# Changing a nanobody against a DUF3887 protein

The target was a DUF3887 domain-containing protein from *Synechococcus elongatus*, possibly just one domain of it: MQTNTGQFRLRLLFNQQEQVVGYDLPDFVEPPEAVARNFVQALPKNQSLKARALLSPLLKTELFPQQVEQRWTTLQQRTGPFQQIVNVRNAGTEAGITLLLVEVRFRNADDSLFISLDGDNRITNVDFPENPRPN

The starting binder was this nanobody, numbered sequentially along its chain: QVQLVESGGGLVQAGGSLRLSCTASGYTLSNNYNAWYRQAPGKERELVAAIIDGGLTFYADSVKGRFTISRDNTKNTVSLQMDSLKPEDTAVYYCNAIERKPRLLTSRHFWGQGTQVTVSS

The predicted pose of the binder on its target:
Amino acid sequence: MQTNTGQFRLRLLFNQQEQVVGYDLPDFVEPPEAVARNFVQALPKNQSLKARALLSPLLKTELFPQQVEQRWTTLQQRTGPFQQIVNVRNAGTEAGITLLLVEVRFRNADDSLFISLDGDNRITNVDFPENPRPN
Amino acid sequence: QVQLVESGGGLVQAGGSLRLSCTASGYTLSNNYNAWYRQAPGKERELVAAIIDGGLTFYADSVKGRFTISRDNTKNTVSLQMDSLKPEDTAVYYCNAIERKPRLLTSRHFWGQGTQVTVSS
């Protein structure tokens, strides 16, 4: 269950007296691959709120405003525009950390983003390559 | 400037073992992510194992229980111990290092030249 507190997802909430619960989870548990894919897909669509909503609260407190969008824009100055996600690989979960690799094709480069998720499937780390691989 | 050199590949019979090593120069492996990938003829390169912060390790399902990734920061080396080898493990194995700059949300990726592993029936 629940890692508190107050909010949460994986999670059901209790049930009141009637015990049925947990189906008002708008946060349904998205598979880790979907979280990583949704994050990367939101960037070229300029859906900043969607992308940032997938980050863990702790990561959000460590970033300055628009930092994710700035890094994405800077990456594309080297790679050209985003074309597609080629693959999303789930490397597994250890100690509550799930590691994902999102392979992305840009007009002039192909590269991968390493994305780490916590136990609530929220992004705790993403790094944009400074040396993208030309295709 | 940064160079990764793999060693330890070779020919081995099914059921045997090999230990691959990757030594870095020009940068320090600690505090970064390291991985081994492999690519068999006609196939796409695939992740085999990774080691990230805190020493957490990750493995492809096809190698779990048989392969072990480890890192020795004093020798600036990452290794892949491969046990119970199968012909399907035949591939070129590549060392990969990811120098992370977490506060910047950026990284640099480096690759070795690869070492051949061949497992005979």
């Amino acid at each position: 269950m629940q890692t508190n507190t107050g909010q949460f997802r994986l999670r059901l909430l209790f049930n009141q007296q009637e015990q049925v619960v947990g189906y008002d989870l708008p946060d349904f548990v998205e598979p880790p691959e979907a979280v990583a894919r949704n994050f990367v897909q939101a960037l070229p669509k300029n859906q900043s709120l969607k992308a940032r909503a997938l980050l863990s609260p702790l990561l959000k407190t460590e970033l300055f405003p628009q930092q994710v969008e700035q890094r994405w824009t800077t990456l594309q100055q080297r790679t050209g525009p985003f074309q597609q996600i080629v693959n999303v690989r789930n490397a597994g979960t250890e100690a509550g950390i799930t590691l994902l690799l999102v392979e992305v094709r840009f007009r002039n480069a192909d590269d991968s983003l390493f994305i780490s998720l916590d136990g609530d499937n929220r992004i705790t780390n993403v790094d944009f390559p400074e040396n993208p691989r030309p295709n | 400037q940064v160079q990764l050199v793999e060693s330890g590949g070779g020919l081995v019979q099914a059921g045997g073992s090999l230990r691959l090593s990757c030594t870095a120069s020009g940068y320090t492996l600690s505090n970064n992510y390291n991985a081994w990938y492999r690519q068999a003829p006609g196939k796409e390169r695939e992740l085999v194992a990774a080691i990230i912060d805190g020493g957490l390790t990750f493995y492809a399902d096809s190698v779990k229980g048989r392969f072990t990734i480890s890192r020795d920061n004093t020798k600036n080396t990452v290794s892949l111990q491969m046990d119970s080898l199968k012909p399907e493990d035949t591939a070129v194995y590549y060392c990969n290092a990811i120098e992370r700059k977490p506060r910047l949300l950026t990284s640099r990726h480096f690759w070795g030249q690869g070492t051949q592993v061949t497992v005979s029936s």

The site spanned a strand surface, including target L99, L101 and F114, the stretch from D127 to N131, and a helix carrying Q67 and R71. Every structure and every shift in binding here came from computation, not measurement.

## 1. R108S

We began in the binder's CDR3, where R108 rested against target E130 and N131. With serine there, predicted binding deteriorated sharply. No reliable pose emerged, so we could only infer that the long, positive side chain helped in this setting.

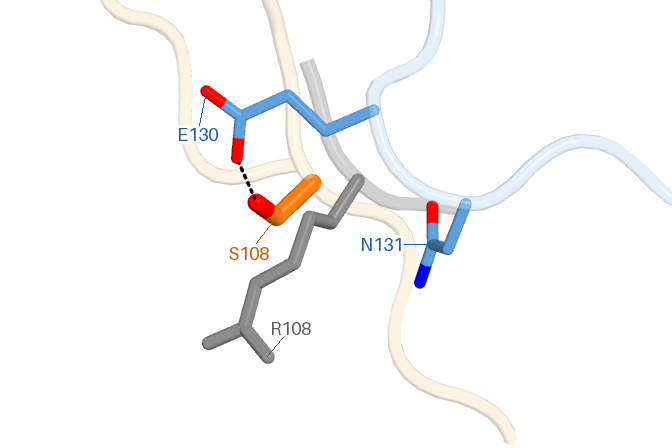
R108S beside E130 and N131, with the old side chain gray, the new one orange and target residues blue. Only one of the repeated predictions is pictured each time, with dashes for its possible hydrogen bonds; a bond that most other predictions lack is treated as absent in the text.

## 2. L104V, L105G and T106V

In CDR3, L104's backbone hydrogen-bonded to target R71, L105 touched target L63, Q67 and V68 while pairing backbones with F128, and T106 hydrogen-bonded to target E130. Changing all three made a much looser predicted partner, with no trustworthy pose. Losing the leucine's bulk or the threonine's hydroxyl could have been responsible.

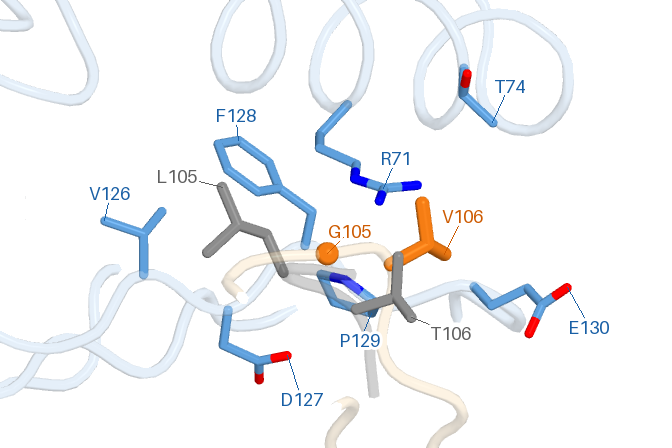
L105G and T106V near target R71, F128 and E130.

## 3. Y33H and F110L

Y33 in CDR1 lay against target F114, while F110 in CDR3 only grazed target N131. In the model, this pair of changes seemed to hurt binding. H33 merely brushed target D127, L110 found no lasting contact, and binder R108 stopped packing against target E130. Losing the aromatic contact was a plausible cause.

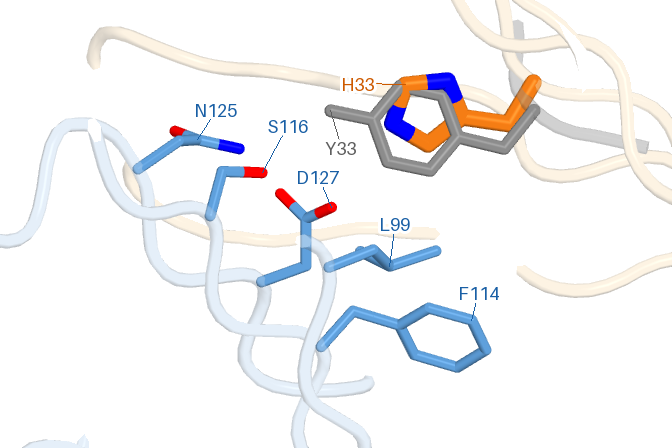
Y33H near target L99, F114 and D127.

## 4. R103I and T106V

Back in CDR3, R103's backbone hydrogen-bonded to target Q67, and T106 to target E130. This variant was predicted to bind far less strongly, and its placement was uncertain. Valine resembles threonine but lacks the hydroxyl, making T106V a suspect again, though never tested alone.

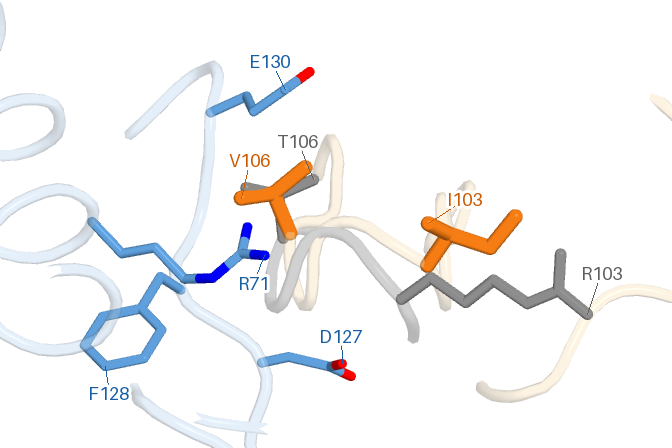
T106V and R103I near target R71, F128 and E130.

## 5. L56Q, R100H and F110Y

L56 in CDR2 touched target A95 and I97. In CDR3, R100 bonded to target N125 and D127, and F110 skimmed target N131. Relative to the current lead, still the starting design, computed binding fell steeply.

H100 touched target F114 and hydrogen-bonded to D127, but Q56 and Y110 held nothing steadily. Binder R108 gained a salt bridge to target E130, while binder Y37 left target L101. Polar glutamine may have suited the hydrophobic patch poorly.

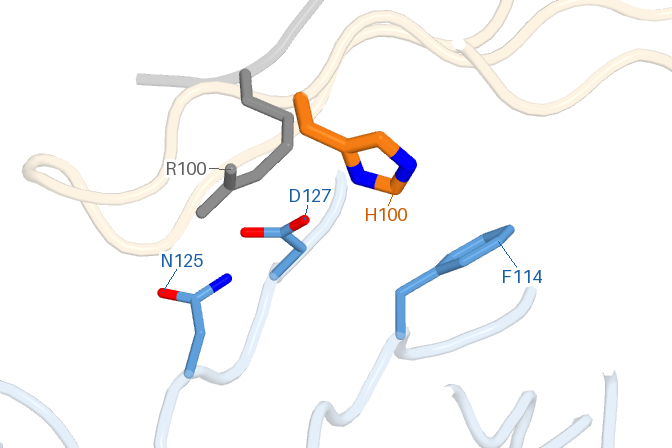
R100H near target F114, N125 and D127.

## 6. R100N and L105T

R100 formed a salt bridge with target D127, and L105 nestled against the target's helix. With both shortened, the target was expected to find a far looser partner. Without a dependable pose, we could not separate lost charge from lost hydrophobic packing.

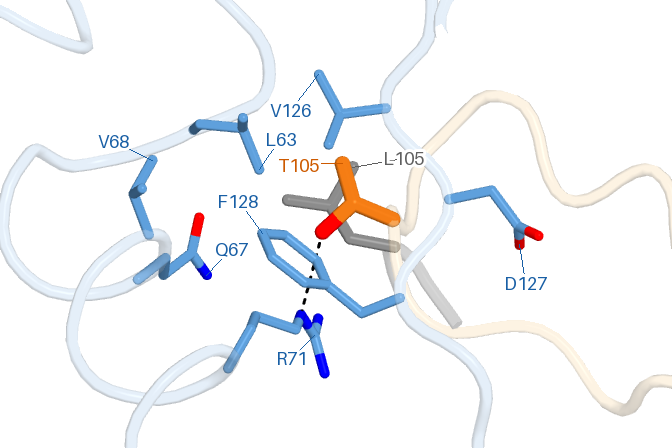
L105T near target L63, Q67, V68 and F128.

## 7. T57I and R108E

T57 in CDR2 scarcely reached target E94, and R108 leaned on target E130 and N131. These changes seemed to hurt predicted binding badly, leaving no credible pose. Placing a negative charge beside target E130 may have caused repulsion.

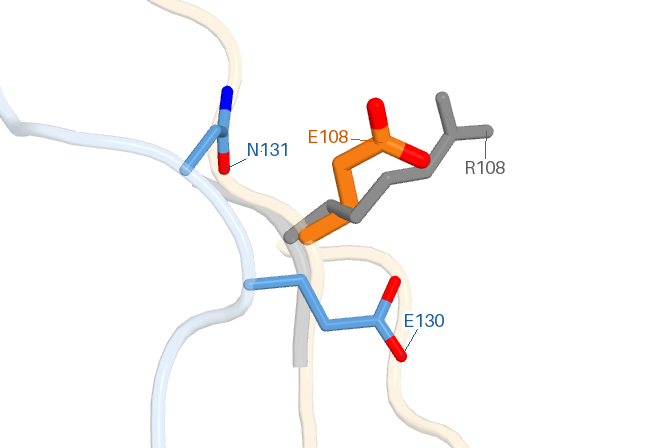
R108E beside target E130 and N131.

## 8. L104A and S107T

L104 held target R71 through its backbone, while S107 touched target D127 and paired backbones with F128 and E130. The variant probably bound much less strongly, by the prediction, and could not be placed reliably. Threonine's extra methyl may have crowded the pairing, or alanine may have altered the loop.

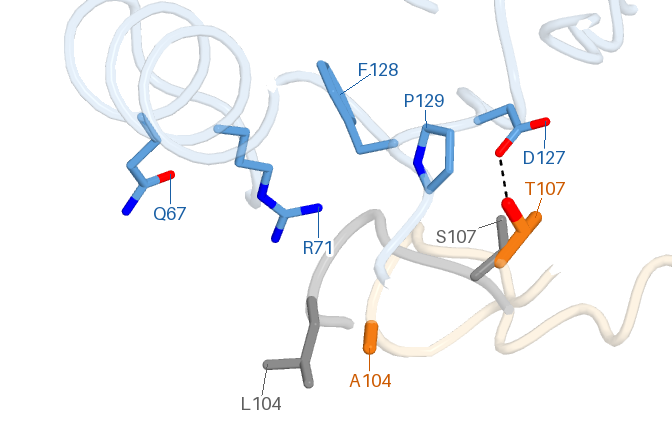
S107T and L104A near target R71, D127 and F128.

## 9. F58N and I98L

F58 in CDR2 covered target A91 through E94 and L99, while I98 in CDR3 touched target F114. Predicted binding deteriorated greatly, and no convincing pose remained. One change removed a broad ring and the other reshaped a hydrophobic contact, so either could have mattered.

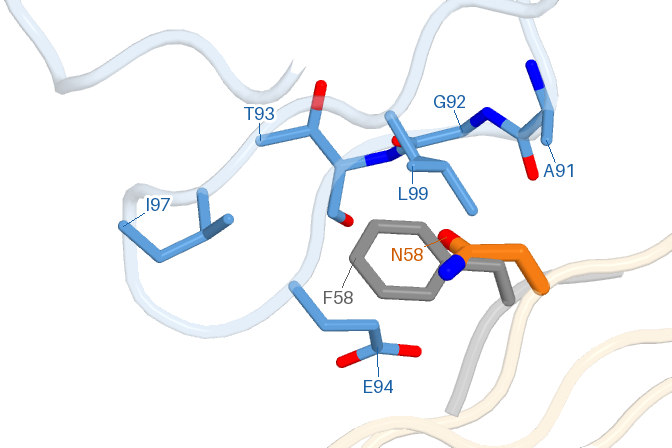
F58N near target A91, G92, T93, E94 and L99.

## 10. R100S and K101Y

These CDR3 residues formed salt bridges, R100 with target D127 and K101 with target E130. Replacing both gave a much looser modelled partner, without a settled pose. Removing two positive charges facing an acidic stretch was a likely reason.

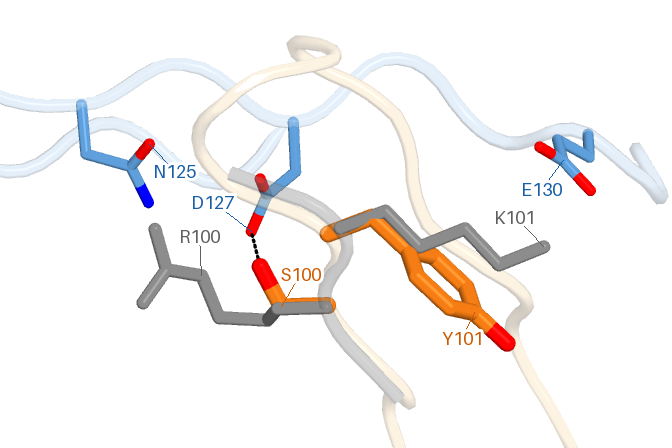
R100S and K101Y near target N125, D127 and E130.

## 11. G54L and H109R

G54 in CDR2 had no stable contact, while H109 in CDR3 hydrogen-bonded to target D111 and, through its backbone, N131. The changes seemed to help predicted binding, and this variant became the current lead.

R109 kept the N131 bond, formed a salt bridge with target D111, hydrogen-bonded to the S112 and D127 backbones, and lay against F114 and P129. Binder R108 slipped off target N131. Since L54 made no steady contact, arginine's reach and multiple hydrogen-bond donors were the likelier explanation.

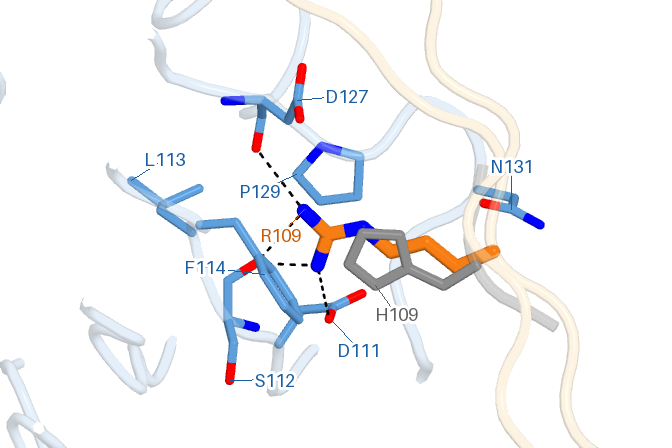
H109R among target D111, S112, F114, D127 and P129.

## 12. R100T, R109K and F110Y

R100 paired with target D127, R109 held its new network, and F110 grazed target N131. This variant was predicted to bind less strongly than the current lead.

T100 only packed against target D127, and Y110 made no lasting contact. K109 kept target D111, S112 and N131 but lost D127, F114 and P129, while binder R108 gained contacts with target E130 and N131. Lysine perhaps could not replace arginine's broad, flat tip.

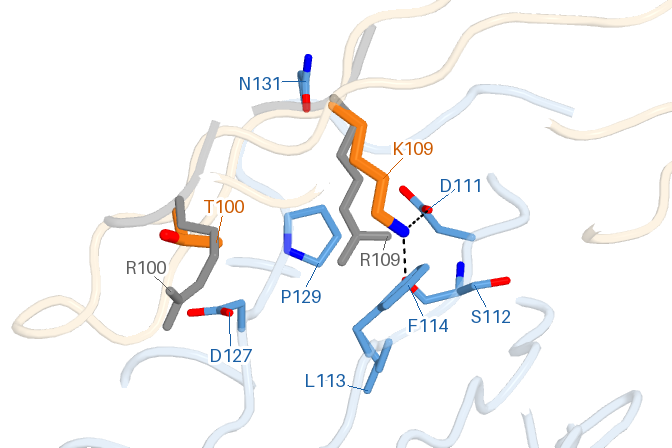
R109K and R100T near target D111, F114, D127 and P129.

## 13. I52M, F58W and R108S

In CDR2, I52 just reached target L99 and F58 covered the target's A91 region. R108 rested on target E130. Computed binding improved, and all three changes entered the current lead.

M52 spread over target A91, L99 and L101, W58 lay on R89 and A91, and S108 hydrogen-bonded to E130. Binder Y33 reached target L99, and binder E44 paired with target R105, though near the like-charged D110. Binder L47, L56 and R103 each lost a contact. R108S had fared badly alone, so its effect apparently depended on context, perhaps on R109 or the new CDR2 packing.

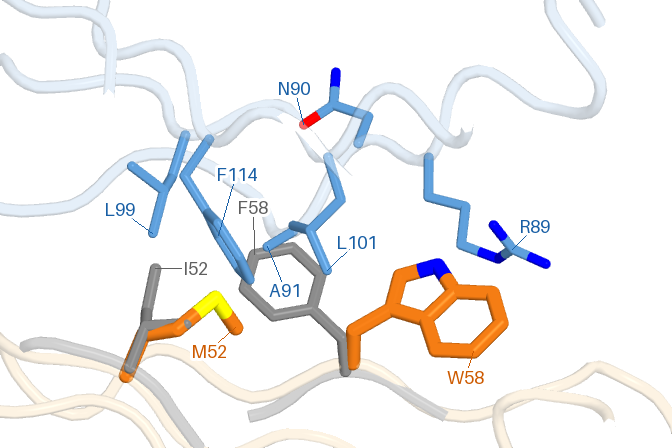
F58W and I52M near target R89, A91, L99 and L101, with the old binder laid onto the new pose.

## 14. R103K and S107G

R103 now only brushed target Q67, while S107 touched target D127 and paired with the F128 and E130 backbones. The target was predicted to find an essentially unchanged partner, so the current lead stayed.

K103 remained peripheral, and G107 kept the pairing and added a backbone bond to target D127, suggesting that the main chain mattered most there. The salt bridge to target D127 passed from binder R100 to R109.

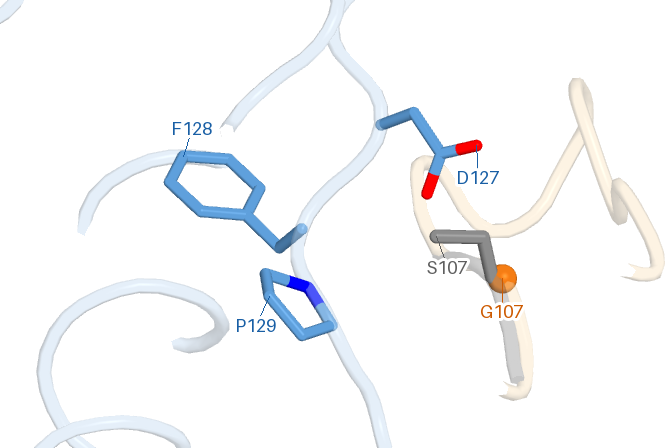
S107G beside target D127, F128 and P129.

## 15. I98L

I98 sat against target F114. Moving its branch point by one carbon seemed to hurt predicted binding severely, and no reliable pose survived. Isoleucine's particular shape apparently mattered, for packing or for supporting CDR3. This change might also have sufficed to explain variant 9.

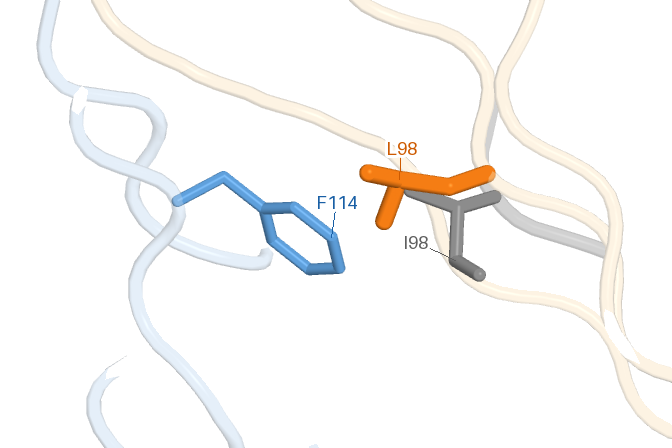
I98L beside target F114.

## 16. E99L

Binder E99, in CDR3, had no steady contact with the target. The leucine variant probably bound more strongly, according to the model, and became the current lead.

The leucine made no steady contact either. Binder S107 traded packing for hydrogen bonds with target D127, binder R109 packed on target F114 instead of D111, and binder R100 lost its salt bridge. The effect was presumably indirect, through loop shape or one less negative charge near an acidic surface.

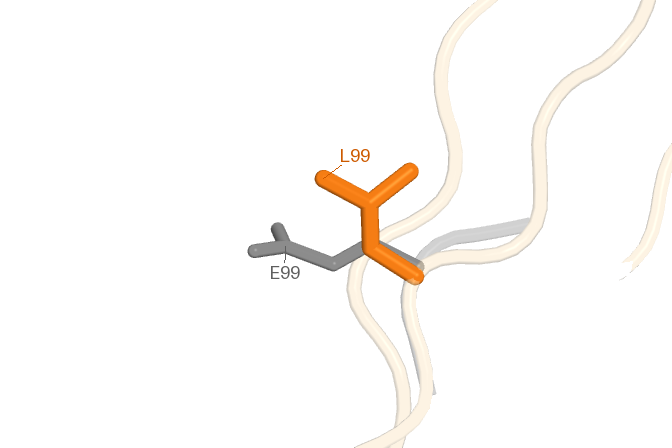
E99L, with no target residue close enough to be drawn.

## 17. L54E and L56R

In CDR2, L54 by now touched target E94 and I97, and L56 lay along target G92, T93 and E94. Predicted binding deteriorated relative to the current lead.

R56 made several contacts, including hydrogen bonds to the target's G92 and I97 backbones, but E54 held nothing, and binder M52 left target A91 and F114. Target E94 may have repelled the new glutamate.

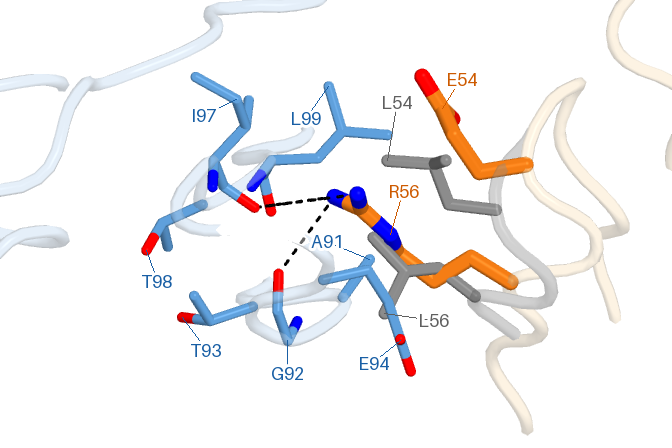
L56R and L54E near target G92, E94, I97 and L99.

## 18. L56F and K101R

L56 rested on target G92 through E94, and K101 packed against target E130 and formed a salt bridge with it. Changing both made a far looser predicted partner.

F56 added target A91, I97 and L99, and R101 kept the salt bridge but not the packing. Binder L54 lost target E94, and binder R109 lost its salt bridge to target D127. The larger side chains may have displaced their neighbours, though the contacts hardly explained so large a drop.

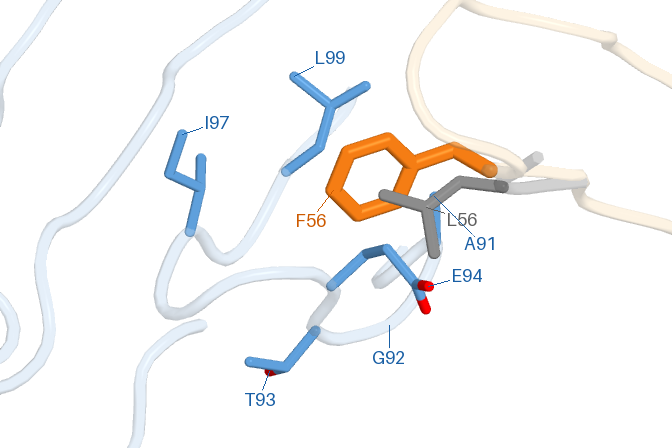
L56F near target A91, G92, E94, I97 and L99.

## What the predictions favored

The best design was variant 16, carrying I52M, G54L, F58W, E99L, R108S and H109R. It had a confidently modelled interface and was predicted to bind far better than the start: QVQLVESGGGLVQAGGSLRLSCTASGYTLSNNYNAWYRQAPGKERELVAAIMDLGLTWYADSVKGRFTISRDNTKNTVSLQMDSLKPEDTAVYYCNAILRKPRLLTSSRFWGQGTQVTVSS

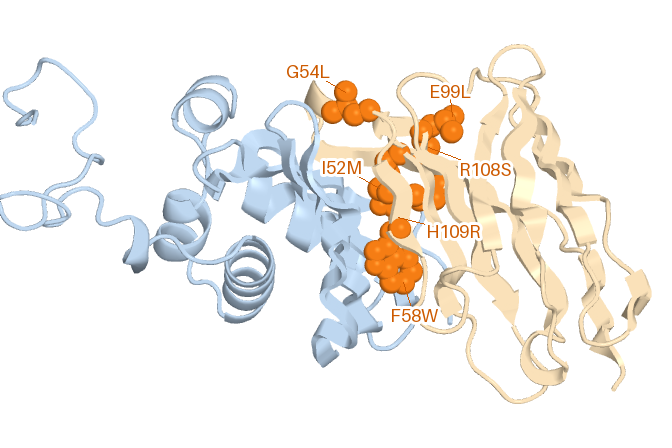
The final complex, with the target pale blue, the binder pale orange and the changed side chains as orange spheres.

The predictions favored a CDR3 that paired backbones with target F128 and E130, using leucine at binder 105 and a small residue at 107. Target E130 was met by lysine at binder 101 and hydroxyls at 106 and 108, while arginine at binder 109 bridged target D111 and D127.

Across the strands, they favored hydrophobic cover: binder Y33 and I98 on target F114, and M52, L54, L56 and W58 over the surface from target R89 to L99. Leucine was also preferred to glutamate at binder 99.

The clearest thing to avoid was leucine at binder 98. Less certainly, because these changes came in groups, the predictions disfavored acidic residues facing target E94 or E130, replacing binder L56, and stripping the bulk from binder L105 or the hydroxyl from T106.